The starting design was a 72-residue minibinder with three helices, modelled against a DUF6471 domain-containing protein from Betaproteobacteria. Every structure and outcome here came from computational prediction, and none was confirmed by experiment.

Target sequence: MSEKIAPWASLAARVVRVALMRKDVGYAELARRLATTFGMHEDEKALASRVALGRVRLELFLQILHVIDAEPPMLWQTAFDVATPWEERAKAVILSEIRQIPPVSIDELVARLTTLGASFTQKTLAAHVTSGNLFLPDFLRCLVILRSRSLDAFIEYRDLVSAAASTPASGD

Starting design: SSSSLSALAFVLILIRQFELPGGKPSDEDLKKFAEWAKSQNVPDAEEIYREVVKDFVSPEDQERAYKAYDEA

Predicted starting complex, target first:
């Protein structure tokens, strides 16, 4: 259906909303905390709209977890402990997920990743992944490929698998 | 049935492979990575390879990595 052309955006919105709900933080309070800690100018309405549309970069998601005092996944703890720009922390999170793959040959690495997501083909994606300047929907796609359970507190991995399986492969 | 890699899986594999030698791949590594990368039918594979090299290969080794891709 055309109105569900961004199912990954909906999943990303759910991750943020669950994180907020678990801490009983509404968008008005979130906007205040982001303004106080990071100088962000978005008001409650704009922030809620951004989340609903899945226009949340991984870096912003990490900043949200920070200001609501949420415990990050253990794998990401080093990224939260280092006093670096939040974009650099986002790259560190992606690397921590990739490093869960042991040092194996290319052939074994290919065999360990899922074959789901054949349609994940956007050409600018590489620059976004390598820089850490990645939208949360695309990060979730990384997690399904890597078979990562890091976000289990916020969303079930099987929902990521279902989204990847239901996304039409181009050319089918 | 087709089992080609998605561009995202391709990116993640390249990052991991270049990260294993700490961004200082040997000539043998570069030949292997470049030949593998070219053998995949991934749209924009060269652009992707170059982006990964830019961020994950030591500056002094980047031109060798680019040449290895061109020569593969």
């Amino acid at each position: 259906m055309s109105e569900k052309i961004a199912p990954w955006a909906s999943l990303a919105a759910r991750v943020v909303r669950v994180a907020l709900m678990r801490k009983d933080v509404g968008y008005a309070e979130l906007a205040r905390r982001l303004a106080t800690t990071f100088g962000m100018h978005e008001d409650e309405k704009a922030l809620a709209s951004r989340v609903a549309l899945g226009r949340v970069r991984l870096e912003l998601f990490l900043q949200i977890l920070h200001v609501i005092d949420a415990e990050p996944p253990m794998l990401w703890q080093t990224a939260f402990d280092v006093a670096t720009p939040w974009e650099e922390r986002a790259k560190a999170v992606i690397l921590s997920e990739i490093r869960q793959i042991p040092p194996v040959s290319i052939d074994e690495l290919v065999a360990r990743l899922t074959t789901l997501g054949a349609s994940f083909t956007q050409k600018t994606l590489a620059a976004h992944v390598t820089s850490g300047n990645l939208f949360l929907p695309d990060f979730l796609r990384c997690l399904v490929i890597l078979r990562s359970r890091s976000l289990d507190a916020f969303i079930e991995y099987r929902d990521l698998v279902s989204a990847a399986a239901s996304t039409p492969a181009s050319g089918d | 049935s087709s089992s080609s890699l998605s561009a995202l899986a391709f990116v993640l594999i390249l990052i991991r492979q270049f990260e294993l030698p700490g961004g200082k791949p040997s000539d043998e590594d570069l030949k292997k990575f470049a030949e593998w990368a070219k053998s995949q039918n991934v749209p924009d594979a060269e652009e992707i390879y170059r982006e990964v090299v830019k961020d994950f290969v030591s500056p002094e080794d980047q031109e060798r990595a680019y040449k290895a891709y061109d020569e593969a």

The binder's first helix lay along a largely hydrophobic face of the target. Its Leu8 and Leu12 met target Cys142 and Ile145, while its Ile13 met target Leu109, Val110 and Leu113. Farther along, binder Arg16 hydrogen-bonded to the backbone of target Ile101, and binder Glu19 formed a salt bridge with target Arg99. The second helix rested on target Ile106, and the third covered the area around target Ala126 and Thr130. Throughout, residues numbered up to 72 belong to the binder and higher numbers to the target.

## Step 1: Leu8 and Leu12

With Leu8 to Phe and Leu12 to Ile, both in the first helix, binding probably deteriorated. Phe8 reached target Val129 but gave up Leu125 and Arg141. Ile12 kept target Ile98 and found Leu113, but left Cys142, Ile145 and Leu146. Isoleucine branches closer to the backbone than leucine, which may have spoiled its reach, although either swap could have been responsible. A new salt bridge between binder Asp44 and target Lys123 did not compensate, and the starting sequence remained the working design.

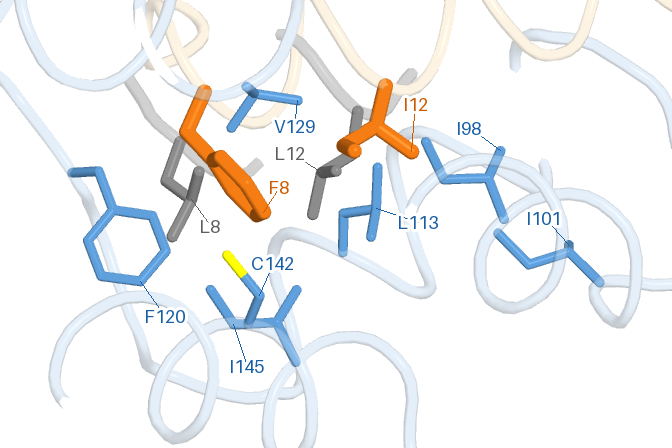
Leu8 to Phe and Leu12 to Ile near target Ile98, Phe120, Cys142 and Ile145, with old side chains gray, new ones orange and target residues blue. Only one of the repeated predictions is pictured each time, with dashes for its possible hydrogen bonds; a bond that most other predictions lack is treated as absent in the text.

## Step 2: Ser6 and Leu8

Ser6 to Asp and Leu8 to Ala yielded a binder predicted to grip far less firmly than the working design. Asp6, in the loop before the first helix, gained hydrogen bonds to the backbone of target Ser119 and Phe120. Ala8 retained only Phe120, losing Leu125, Arg141, Cys142 and Ile145. A methyl group cannot fill a leucine's space, so lost packing was the likelier cause. Both swaps were dropped.

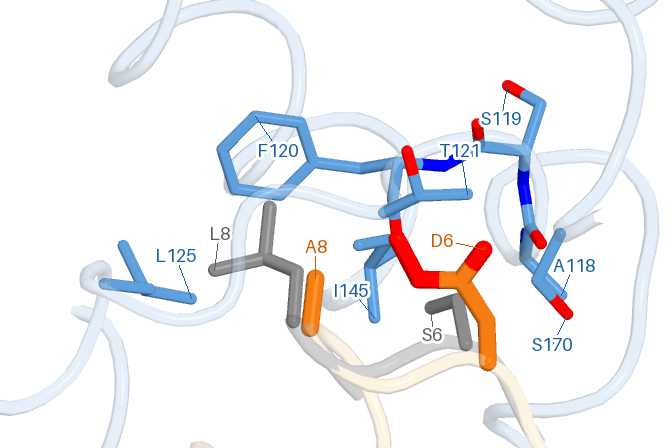
Leu8 to Ala and Ser6 to Asp beside target Ser119, Phe120, Leu125 and Ile145.

## Step 3: Ala7 and Gln17

After Ala7 to Ser and Gln17 to Phe, predicted binding went up. Ala7 had only grazed target Phe120, whereas Ser7 sat against Lys123, and neighbouring Ser6 gained a hydrogen bond to the backbone of target Gly117. Phe17 met target Ile106 as the glutamine had, but a nonpolar ring plausibly suited that greasy side chain better than an amide. Binder Leu8 lost target Phe120 and binder Trp36 lost Ile106. The swaps could not be credited separately, and both entered the working design.

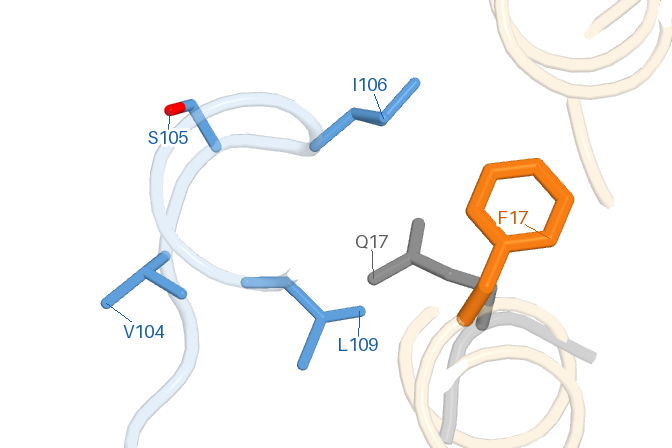
Gln17 to Phe beside target Ile106 and Leu109.

## Step 4: Ile15 and Glu19

Given Ile15 to Met and Glu19 to Asp, the model expected diminished binding. Met15 kept target Ile98 and Thr130 and added Val129. Asp19 preserved the salt bridge to target Arg99 but, being a carbon shorter, no longer packed against it. Binder Ser6 also let go of target Gly117 and Phe120. These losses, or methionine's greater flexibility, may have outweighed the added contact. Neither swap was kept.

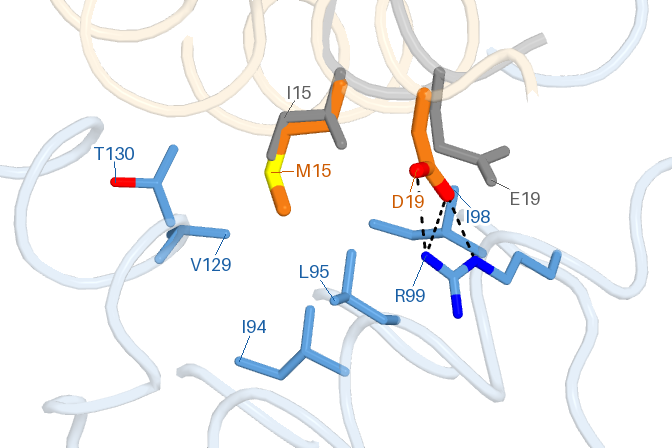
Ile15 to Met and Glu19 to Asp near target Ile98, Arg99, Val129 and Thr130.

## Step 5: Phe17 and Asp55

For the variant with Phe17 to Asn and Asp55 to Gly, binding probably deteriorated sharply. The small, polar Asn17 no longer held target Ile106. Gly55, in the third helix, lost both the hydrogen bond and the packing with target Thr130, and glycine also tends to loosen helices. The binder shifted on the target, plausibly because two separate supports had gone at once. The working design stood.

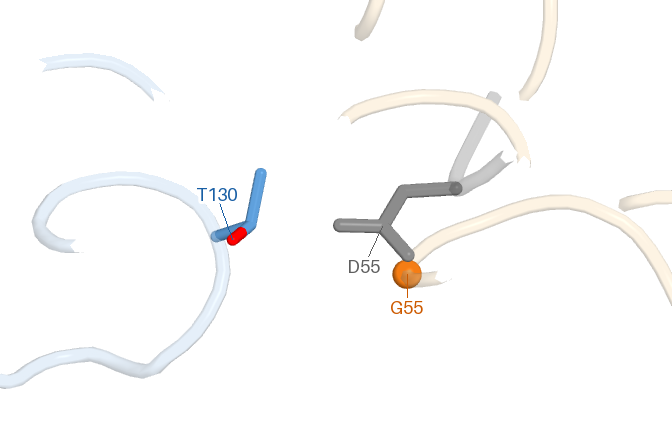
Asp55 to Gly beside target Thr130.

## Step 6: Leu12 and Ile13

Leu12 to Ala and Ile13 to Glu gave a binder expected to hold much less firmly. The model could not place it reliably, so its contacts were unknown. Leu12 had lain among target Ile98, Cys142, Ile145 and Leu146, and Ile13 against Leu109, Val110 and Leu113. Shrinking one and charging the other presumably undermined the hydrophobic centre of the interface. Both swaps were discarded.

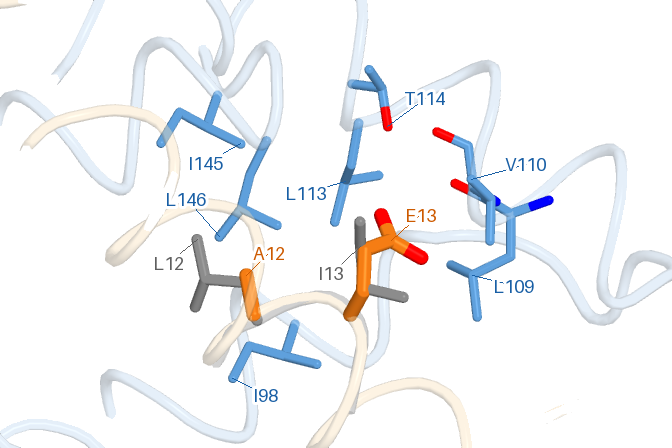
Leu12 to Ala and Ile13 to Glu, overlaid on the earlier design's pose, near target Ile98, Leu109, Leu113 and Ile145.

## Step 7: Ser6 and Leu12

With Ser6 to Ala and Leu12 to Phe, predicted binding fell steeply. Ala6 lost the hydrogen bond to target Gly117 and the packing on Phe120. Phe12 kept all the leucine's partners and added target Val129, but binder Leu8 lost Arg141 and binder Ala9 lost Ile145. The larger ring may have propped the helix away from the target. The pair was set aside.

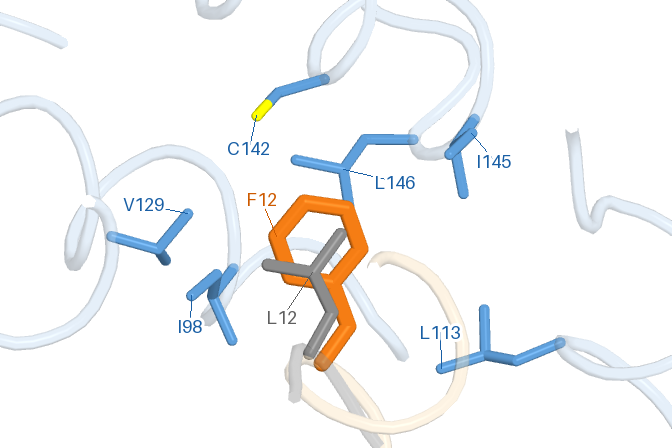
Leu12 to Phe among target Ile98, Val129, Cys142, Ile145 and Leu146.

## Step 8: Leu12, Asp29 and Lys32

Given Leu12 to Phe, Asp29 to Glu and Lys32 to Leu, the model expected greatly diminished binding. In the second helix, Asp29 had rested on target Ile106 and Lys32 had brushed Ile106 and Asp107; neither replacement kept a lasting contact. Phe12 added target Leu113 and Val129, yet Leu8 again lost Arg141 and Ala9 again lost Ile145. The same losses with different companion swaps strengthened the case that the ring crowded this site. Nothing was carried forward.

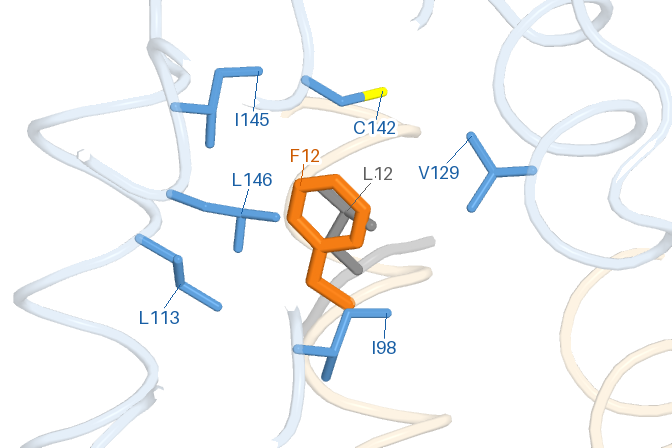
Leu12 to Phe surrounded by target Ile98, Leu113, Val129, Cys142, Ile145 and Leu146.

## Step 9: Ser4, Leu8 and Leu12

With Ser4 to Ala, Leu8 to Tyr and Leu12 to Gln, binding probably became far weaker, and no trustworthy placement emerged. Ser4 had scarcely reached target Ala118, so the leucines were the stronger suspects. Both had packed against target Cys142 and Ile145, where a bulky phenol and a polar amide would likely be hard to bury. The working design was unchanged.

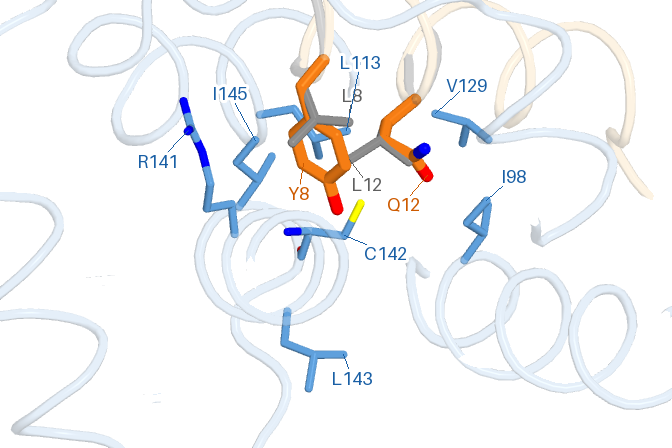
Leu8 to Tyr and Leu12 to Gln, overlaid on the earlier design's pose, near target Ile98, Arg141, Cys142 and Ile145.

## Step 10: Ser6, Leu20 and Asp55

Ser6 to Asp, Leu20 to Ala and Asp55 to Phe yielded a binder predicted to grip about as firmly as the working design. Asp6 exchanged the serine's contacts for hydrogen bonds with target Thr115 and Ser119 and a salt bridge with Arg141. Ala20 lost target Pro103, while Phe55 lay on Thr130 without the old hydrogen bond. Gains and losses may have cancelled, and the swaps were not adopted. That Asp6 was tolerated here pointed further toward Ala8 as the problem in step 2.

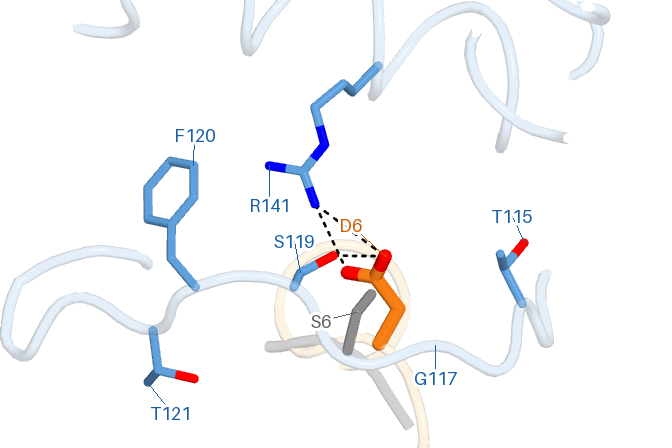
Ser6 to Asp near target Thr115, Ser119 and Arg141.

## Step 11: Leu5 and Leu8

After Leu5 to Val and Leu8 to Val, predicted binding dropped a long way. Val5 still met target Thr114. Val8, however, traded Thr124, Arg141, Cys142 and Ile145 for Phe120 and Leu125. Binder Ala9 also lost target Ile145, and Leu12 lost Cys142. Like alanine, valine seemed too short at position 8 to reach the target helix bearing those two residues. Both leucines stayed.

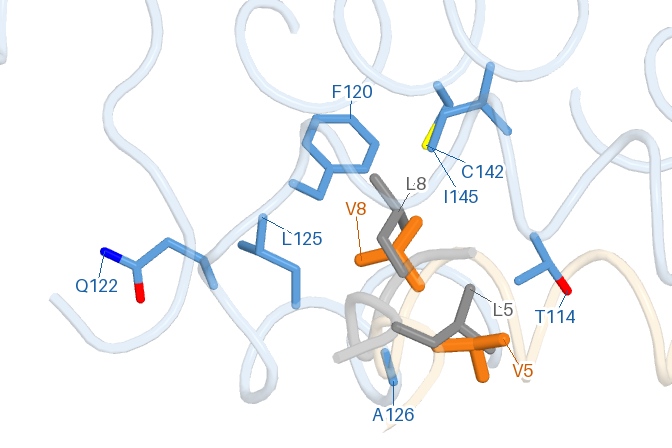
Leu8 to Val and Leu5 to Val near target Thr114, Phe120, Leu125, Cys142 and Ile145.

## Step 12: Ser4, Phe17 and Phe33

Given Ser4 to Glu, Phe17 to Tyr and Phe33 to Leu, the model expected weaker binding. Glu4 found no stable partner, and Leu33 kept the second helix's contact with target Ile106. Tyr17 left Ile106 and merely skimmed Leu109, while binder Ser6 lost its bond to target Gly117. The added hydroxyl may have drawn the ring off its nonpolar seat, though that swap was not tested alone. All three were dropped.

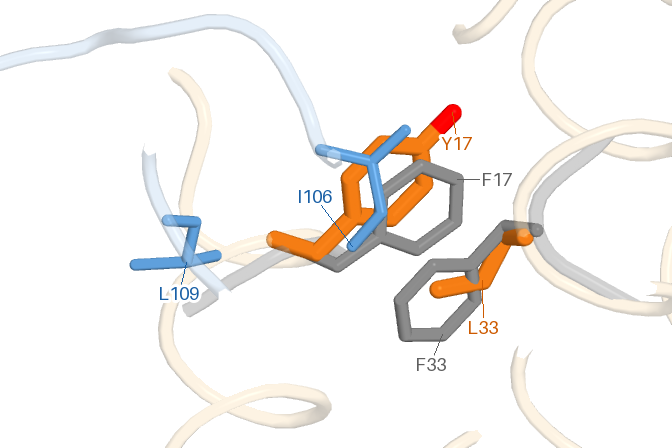
Phe17 to Tyr and Phe33 to Leu beside target Ile106 and Leu109.

## Step 13: Ile13 and Glu51

With Ile13 to Val and Glu51 to Asp, binding probably suffered badly. Val13 still touched target Leu109, Val110 and Leu113, though with less bulk. In the third helix, the shorter Asp51 lost the packing on target Ala126 and the hydrogen bond to the backbone of Ala127. Ser6 again lost its bond to target Gly117. Reduced reach at both sites was a plausible cause, but the contacts did not fully explain so large a fall. Neither swap was retained.

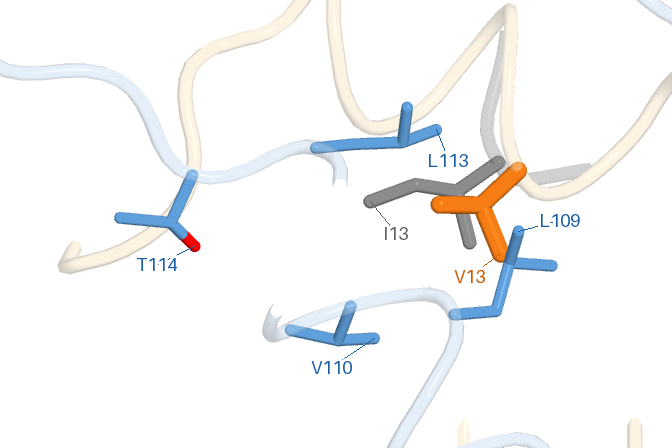
Ile13 to Val against target Leu109, Val110 and Leu113.

## Step 14: Ala9, Arg16 and Glu19

Ala9 to Trp, Arg16 to Tyr and Glu19 to Tyr produced a binder predicted to hold far less firmly, with no dependable pose. Tyrosine could not reproduce Glu19's salt bridge to target Arg99, and was unlikely to copy Arg16's hydrogen bond to the backbone of Ile101. Tryptophan may also have been too large for Ala9's place against target Ile145. Blame could not be divided, and the working design stood.

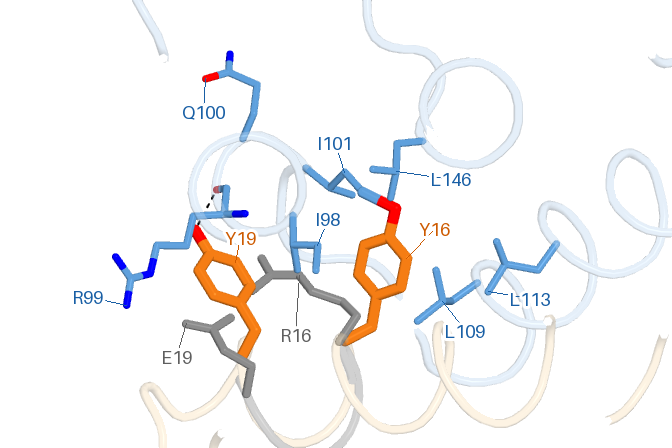
Arg16 to Tyr and Glu19 to Tyr near target Ile98, Arg99, Ile101 and Leu109.

## Step 15: Ala9 and Phe33

With Ala9 to Val and Phe33 to Met, predicted binding rose. Ala9 had met only target Ile145, whereas Val9 also reached Leu113, Thr114 and Gly117, suggesting that it filled a small gap. Met33 kept the contact with target Ile106. Elsewhere, Ser7 gained a hydrogen bond to the backbone of target Thr124 and Ile15 reached Val129, while Ser6 lost its bond to Gly117 and Leu12 left Leu146. Valine offered the more obvious explanation, but the swaps came as a pair, and both joined the working design.

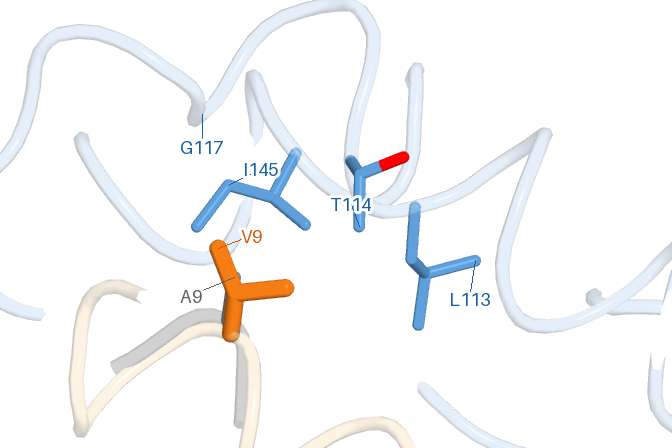
Ala9 to Val among target Leu113, Thr114, Gly117 and Ile145.

## Step 16: Val11, Leu20 and Asp55

Given Val11 to Ile, Leu20 to Ser and Asp55 to Asn, the model expected improved binding. Ile11 kept target Ala126 and Val129 and extended to Thr124. Leu20 had by then no regular partner, so serine cost no contact. Asn55 rested on target Thr130, whose hydrogen bond passed from Asp55 to binder Glu51 as the latter released the backbone of Ala127. Fuller packing at position 11 may have helped, though no swap was isolated. All three were carried forward.

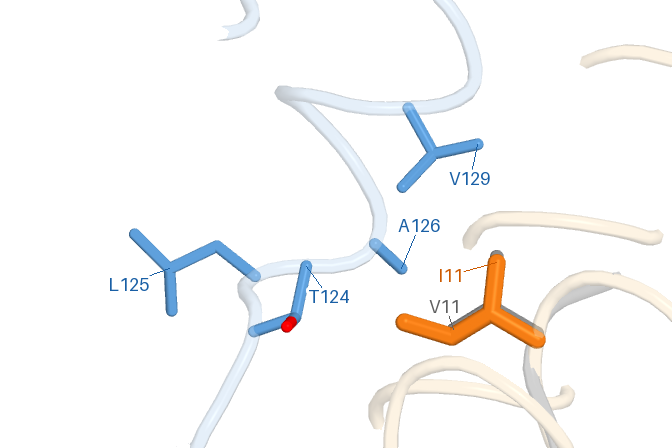
Val11 to Ile beside target Thr124, Ala126 and Val129.

## Step 17: Ile13 and Lys32

With Ile13 to Tyr and Lys32 to Gln, binding probably deteriorated greatly, and the model settled on no reliable pose. Tyrosine was likely too bulky for Ile13's place against target Leu109, Val110 and Leu113. Lys32 had come to pack on target Ile106 and form a salt bridge with Asp107, which neutral glutamine could not supply. Both swaps were rejected.

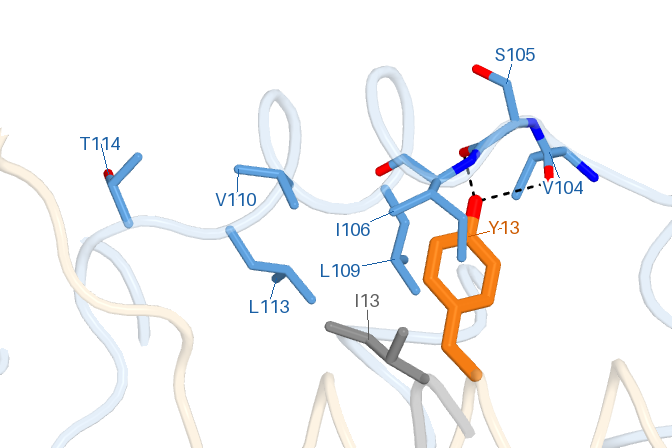
Ile13 to Tyr near target Leu109, Val110 and Leu113.

## The final design

The best design overall was the one from step 16: SSSSLSSLVFILILIRFFESPGGKPSDEDLKKMAEWAKSQNVPDAEEIYREVVKNFVSPEDQERAYKAYDEA

It carried Ala7 to Ser, Ala9 to Val, Val11 to Ile, Gln17 to Phe, Leu20 to Ser, Phe33 to Met and Asp55 to Asn. Its predicted binding was far better than the starting design's, and its interface was modelled with confidence.

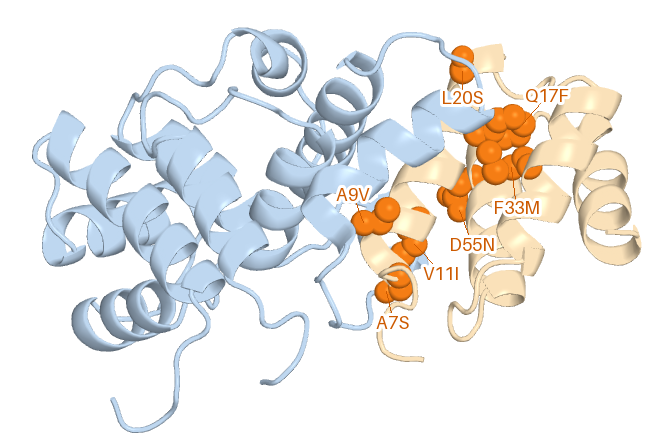
The whole final complex, with the target pale blue, the binder pale orange and the side chains that differ from the start as orange spheres.

## What the target wants

The predictions favored a first helix with closely fitted aliphatic side chains: Leu8 and Leu12 against target Cys142 and Ile145, and Ile13 against target Leu109, Val110 and Leu113. Every variant that altered one of these three fared worse, although each carried more than one swap. The gains came with modest enlargements beside them, Val9 and Ile11, and with a nonpolar Phe17 on target Ile106.

Around that core, the predictions favored long polar side chains: Arg16 to the backbone of target Ile101, Glu19 to Arg99, Lys32 to Asp107 and Glu51 to the surface around Thr130. Position 20 tolerated small residues, and position 55 accepted several that could still touch Thr130.

The predictions argued against smaller, aromatic or polar replacements at positions 8, 12 and 13, and against branching near the backbone at 12. With less certainty, they also disfavored polar groups at 17, shortened glutamates at 19 and 51, tryptophan at 9 and glycine at 55.